Side-chain substitutions in a minibinder against an ArsR family regulator

The target was an ArsR family transcriptional regulator from Thermoproteota, or possibly one domain of it. Its binding site combined largely hydrophobic strands, acidic residues nearby, and an adjoining region of helix and loop.

Target sequence: MYNKDIVLHKLYEDDEVVVVVAPNEDQLRDIILRLLRERPMTVRELHSILSGLASEDKIRYALNRLAEEGIVESDEEGRYYAYYV

Starting minibinder, 90 residues: SLSFSELDPELQRIINKFKRATRKYRRLIKKDPKAAERLIKEVFKNYDNVLEIEAVPAPGGVVIVSLELDAMQGGVMLRLIIIKAIPLNN

The two are predicted to dock like this:
Amino acid sequence: MYNKDIVLHKLYEDDEVVVVVAPNEDQLRDIILRLLRERPMTVRELHSILSGLASEDKIRYALNRLAEEGIVESDEEGRYYAYYV
Amino acid sequence: SLSFSELDPELQRIINKFKRATRKYRRLIKKDPKAAERLIKEVFKNYDNVLEIEAVPAPGGVVIVSLELDAMQGGVMLRLIIIKAIPLNN
């Protein structure tokens, strides 16, 4: 999974852990849209890429907002497609 | 990026607790995965400022353990995520 454009605000880092400011809803929405523009994905695939940054619930909420805006849709298998290029 | 000593004391304590819990999780996950999952779910159960803790498989044979919390830092309440990547093939 390829993810060049995610920008994280690091508060602290050492050899064991990283501490970041959590992405807000707008930032998460933009991250998810960029990922879907690379290829269609399920919530589980998105959660795997975004593990540590967003729960499945937050991802579902962001996808629901994007779907309401007409920017994404899902198929019967739960894979999300981005319309806008 | 701040040094450890520049972090507020409560955040320092939470980071150290997270490190201890994730070291224990790493020792347990192959031997007793159910105990490892219970450990992670229970370690911060008494912390009112913790929103979520997860251990999620990620590409490359890695588990990402993450803790989302609200914490005061330098007079500002921040929503933070503490993250550790644990390789499973050691």

All structures and changes in binding described here were computed, not measured. Each mutant was compared with the best design so far, called the template. Substituted residues always belong to the binder.

1. Histidine in place of Lys19 accompanied threonine in place of Ile81. Lys19 had formed a salt bridge with target Asp14, while Ile81, on the third strand, had packed against target Ala22, Gly52 and Leu53. The pair left a weaker predicted binder. The salt bridge disappeared, and Thr81 kept its backbone bond to target Val20 but lost Ala22 and Leu53. Either loss could have been responsible.

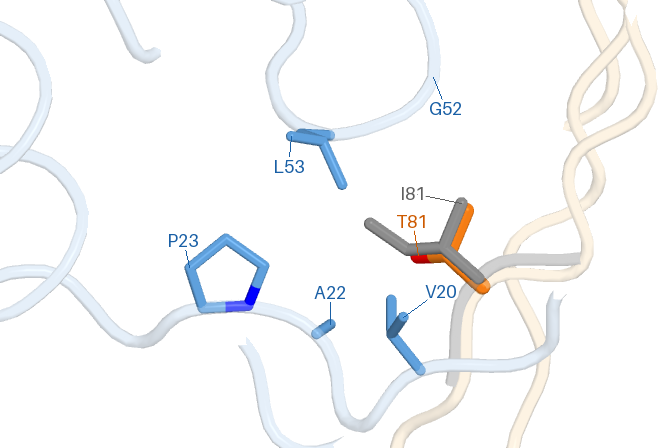
Threonine (orange) in place of Ile81 (gray), with target residues including Val20, Ala22, Gly52 and Leu53 in blue. The close-ups each come from a single predicted structure, whose polar contacts are dashed; a bond that most other predictions lack is treated as absent in the text.

2. Alanine was put in place of Ser1, which had grazed target Lys10, Leu11 and Tyr12. Expected binding was essentially unaltered, and the template was kept. Ala1 still brushed the first two, suggesting that the hydroxyl contributed little.

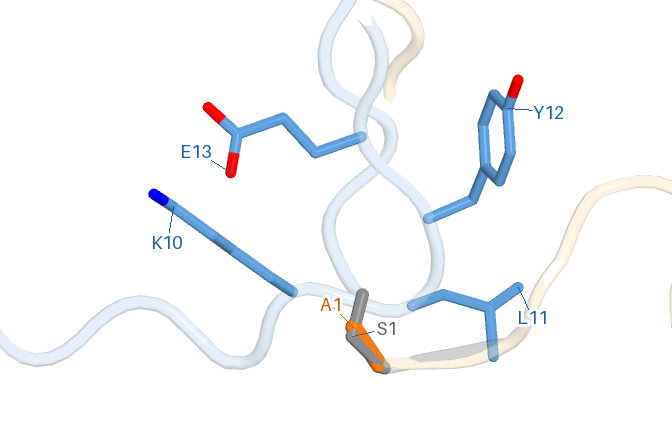
Alanine in place of Ser1, beside target Lys10 through Glu13.

3. Glutamine was put in place of Glu68, a second-strand residue that had formed a salt bridge with target Lys58. The prediction amounted to a neutral change, which was not adopted. Gln68 only skimmed target Ala22 and Lys58, so the charge pair appeared dispensable.

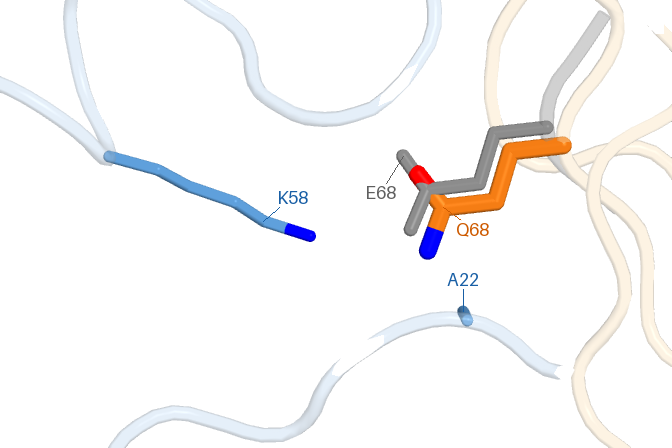
Glutamine in place of Glu68, with target Ala22 and Lys58.

4. Glycine in place of Glu68, the partner of target Lys58, was combined with tyrosine in place of Ile81, which had rested on target Ala22, Gly52 and Leu53. The mutant was predicted to engage the target less well than the template. Gly68 made no steady contact, whereas Tyr81 kept the same partners. Glycine may have loosened the strand, or the ring may have fitted poorly.

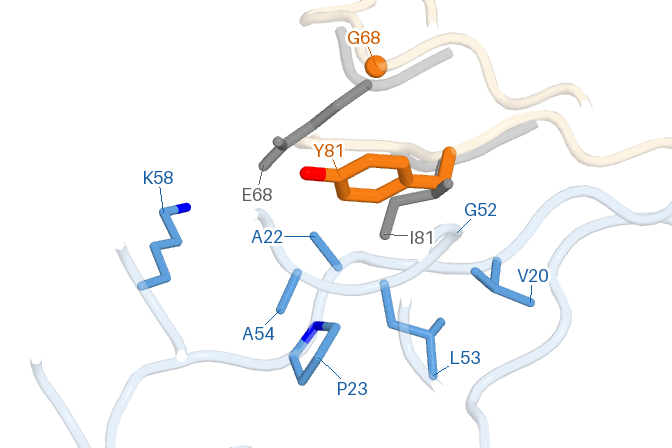
Tyrosine in place of Ile81 and glycine in place of Glu68, near target Ala22, Gly52, Leu53 and Lys58.

5. Methionine was put in place of Phe4, a loop residue lying against target Tyr12. This was expected to leave the complex about as stable, and the template stood. Met4 met the same tyrosine, so an aromatic ring seemed unnecessary.

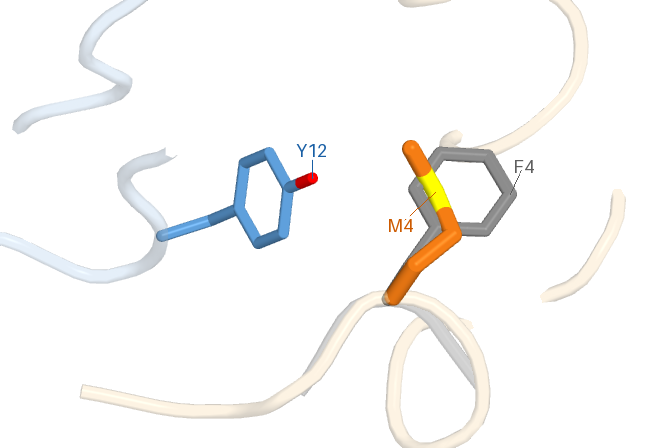
Methionine in place of Phe4, beside target Tyr12.

6. Aspartate in place of Glu68 came with lysine in place of Leu80. The glutamate had paired with target Lys58, and the third-strand leucine had covered target Leu11, Val19 and Val21. Together they left a far weaker predicted binder. Asp68 had no steady partner, and the binder shifted, with Lys80 taking over Arg79's backbone bond to target Ala22. A charge on a hydrophobic patch was the likelier cause, although it was not tested alone.

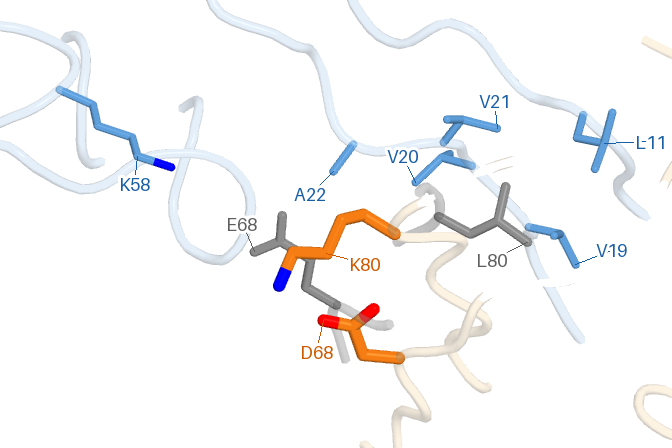
Lysine in place of Leu80 and aspartate in place of Glu68, with target Leu11, Val19, Val21 and Lys58.

7. Valine was put in place of Glu54, a first-strand residue in light contact with target His47 and Ser55. Expected binding was greatly diminished. The mutant could not be placed on the target with confidence. A polar side chain may have been needed here, but such slight contacts did not explain so large a loss.

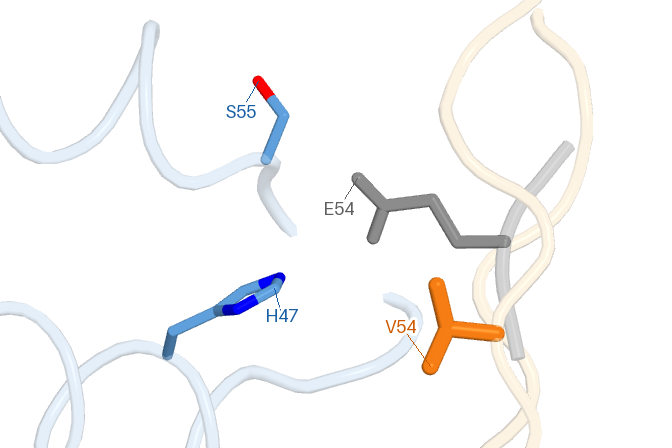
Valine in place of Glu54, overlaid on the template's pose, with target His47 and Ser55.

8. Phenylalanine was put in place of Leu69, a second-strand residue without a steady target contact. The mutant was predicted to engage the target about as well as the template, which was retained. Phe69 also found no partner, and small packing gains and losses elsewhere apparently mattered little.

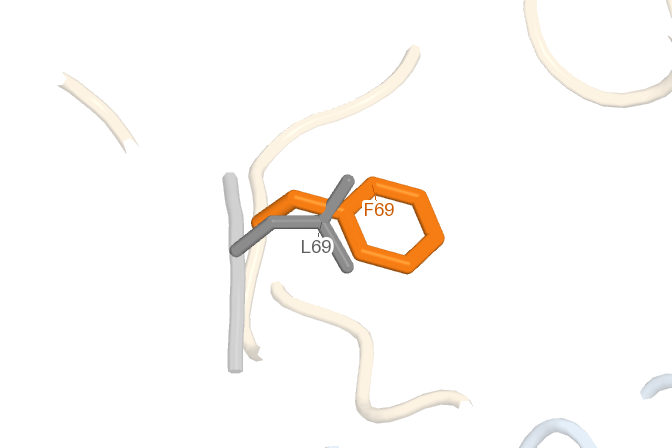
Phenylalanine in place of Leu69, with no target residue near enough to draw.

9. Methionine was put in place of the binder's Leu11, in the first helix, which had just reached the target's Leu11. The complex was expected to be about as strong, so the template stayed. Met11 brushed target Val19 instead, and the position seemed peripheral with either residue.

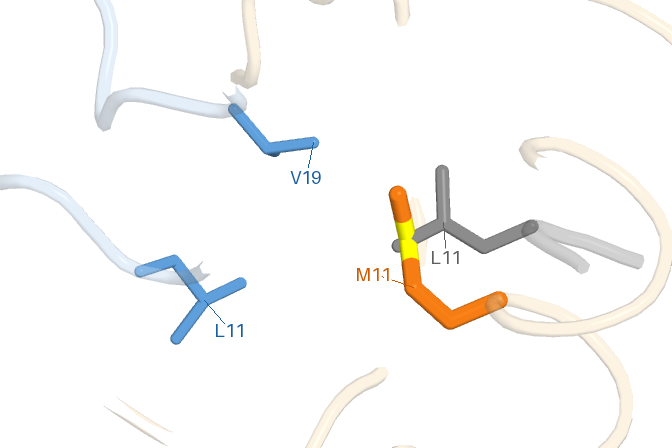
Methionine in place of binder Leu11, with target Leu11 and Val19.

10. Tyrosine in place of Arg79 was paired with glutamine in place of Ile81. The original residues had made backbone hydrogen bonds to target Ala22 and Val20, respectively. The pair was expected to weaken the complex severely. Tyr79 lay against target Ala22 and Leu53, and Gln81 bonded to the backbone of target Gly52, but both original bonds vanished. The new contacts apparently could not replace strand pairing.

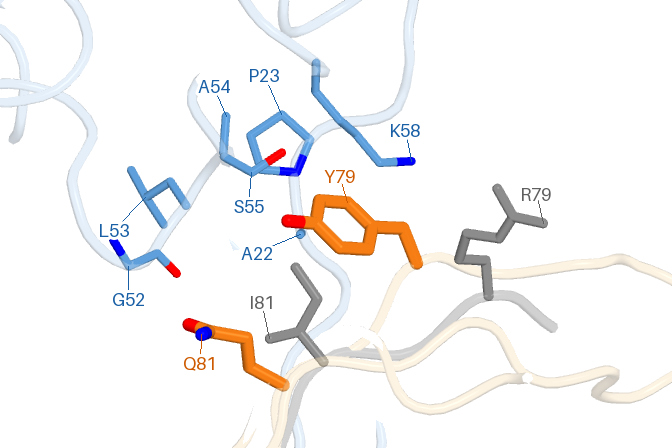
Glutamine in place of Ile81 and tyrosine in place of Arg79, near target Ala22, Gly52 and Leu53.

11. Phenylalanine in place of Ser1 accompanied isoleucine in place of Arg79. The serine had skirted target Lys10 through Tyr12, and the arginine had held target Ala22. The result was a far weaker predicted binder. No reliable bound arrangement emerged, so contacts offered no explanation. Arg79 had also been replaced in mutant 10, but neither mutant isolated its role.

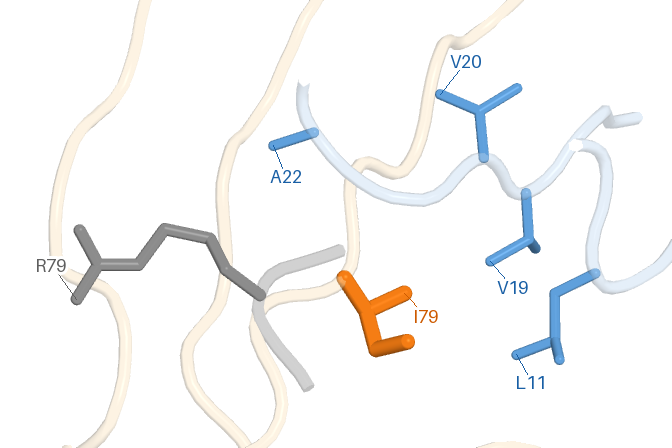
Isoleucine in place of Arg79, overlaid on the template's pose, with target Leu11, Val19, Val20 and Ala22.

12. Isoleucine in place of Leu2 came with threonine in place of Pro57. Leu2 had held target Leu11 by packing and a backbone bond, while Pro57 had grazed target Ser48. Expected binding was much the same, and neither substitution was kept. The contacts persisted, suggesting some tolerance at both positions.

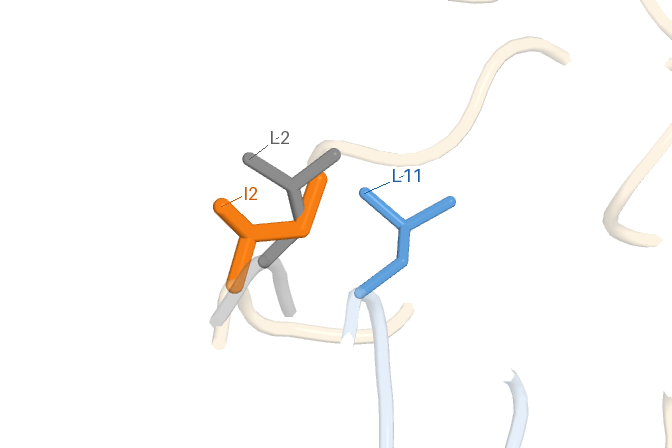
Isoleucine in place of Leu2, beside target Leu11.

13. Histidine in place of Leu80 was combined with leucine in place of Ile82. Between them, the old residues had covered target Leu11, Val17, Val19 and Val21. The prediction was a large setback. His80 now bonded to the backbone of target Ala22, and Leu82 to that of target Val20, roles formerly held by binder positions 79 and 81. The strand had apparently slipped by one residue, perhaps because histidine, like lysine, suited the hydrophobic patch poorly, though Leu82 may have contributed.

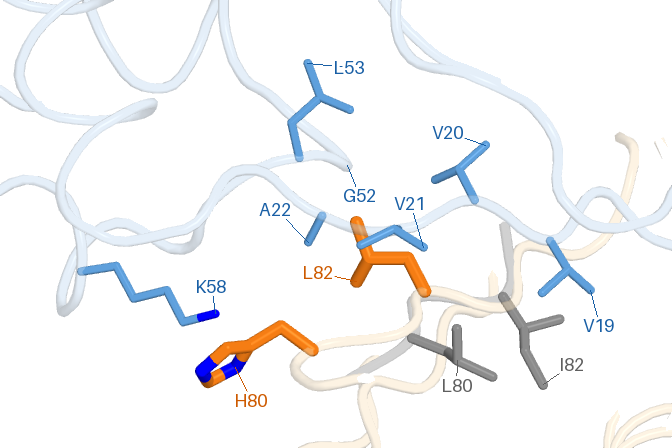
Leucine in place of Ile82 and histidine in place of Leu80, with target Val19 through Ala22 and Leu53.

14. Glutamate in place of Ser66 accompanied methionine in place of Ile81. Both old residues had touched target Gly52, and Ile81 also met Ala22 and Leu53. The mutant was predicted to engage the target less well than the template. Both new residues reached Gly52, but Met81 traded packing on target Leu53 for Val20. Either that trade or the larger, charged residue at position 66 could have been costly.

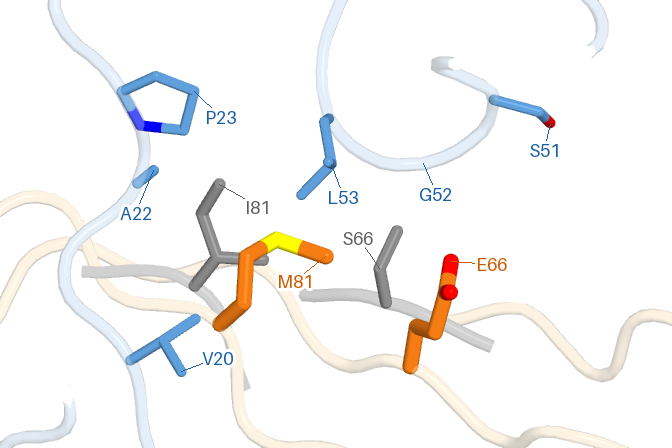
Methionine in place of Ile81 and glutamate in place of Ser66, near target Val20, Ala22, Gly52 and Leu53.

15. Asparagine was put in place of Ala58, a first-strand residue that had scarcely reached target Ser48 and Ser51. This was expected to strengthen the complex, and the mutant became the template. Asn58 hydrogen-bonded to Ser51 and to the backbone of Ser48. Its amide probably satisfied polar groups that a methyl group could not.

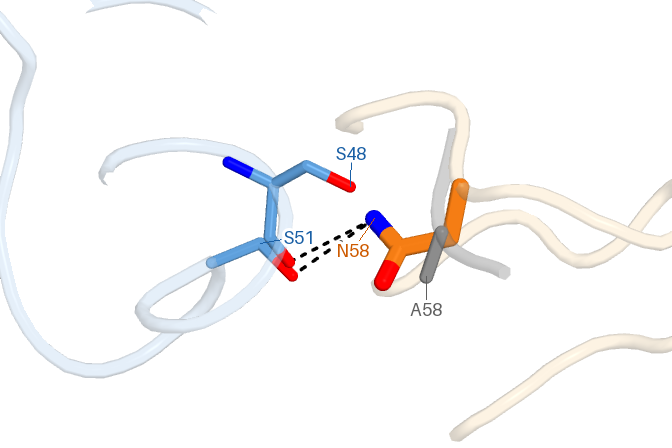
Asparagine in place of Ala58, with target Ser48 and Ser51.

16. Arginine in place of Phe4 came with valine in place of Ile64. The old residues had leaned on target Tyr12 and Ser51, respectively. The pair left a binder predicted to be about equally good and was not carried forward. Both contacts survived, which may explain the tolerance, although binder Ile83 lost touch with target Tyr2.

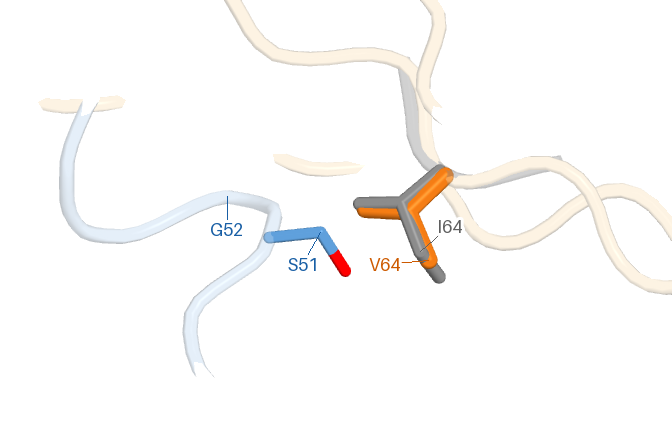
Valine in place of Ile64, beside target Ser51 and Gly52.

17. Isoleucine in place of Leu28 accompanied valine in place of Leu80. Leu28, in the first helix, had made no steady contact, whereas Leu80 had covered target Leu11, Val19 and Val21. Expected binding was improved, and this mutant became the template. Ile28 remained without a partner and Val80 kept only Val19, but binder Pro57 gained a backbone hydrogen bond to target Ser48, and binder Pro59 settled against target Ser48 and Ile49. Valine, being smaller and well suited to strands, may have let the sheet seat better, but the two substitutions were not separated.

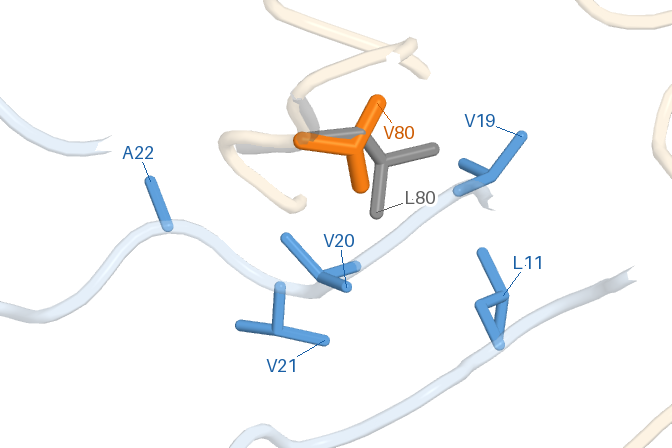
Valine in place of Leu80, with target Leu11 and Val19 through Ala22.

Mutant 17, carrying Ile28, Asn58 and Val80, was the best design overall. Its interface was modelled with confidence, and it was predicted to bind far better than the starting design.

Final sequence: SLSFSELDPELQRIINKFKRATRKYRRIIKKDPKAAERLIKEVFKNYDNVLEIEAVPNPGGVVIVSLELDAMQGGVMLRVIIIKAIPLNN

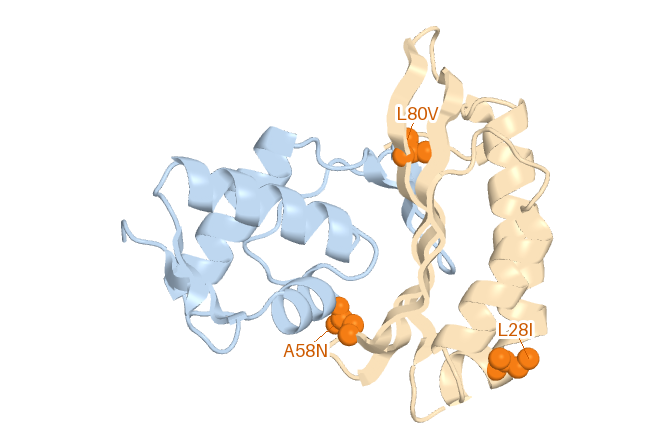
The final complex, with the target pale blue, the binder pale orange and the substituted side chains as orange spheres.

The predictions favored a binder whose third strand paired, through the backbones of Arg79, Ile81 and Ile83, with target Ala22, Val20 and Val18. They favored aliphatic side chains along that strand: valine or leucine at position 80, and isoleucine at 81 and 82. On the first strand, they favored asparagine at position 58 to bond with target Ser48 and Ser51, and retention of Glu54 beside target His47. Binder positions 4 and 64 tolerated change, as did the charge at 68. The changes to avoid were valine at position 54 and, on evidence from double mutants only, polar or charged residues at 80 and replacement of Arg79 or Ile81.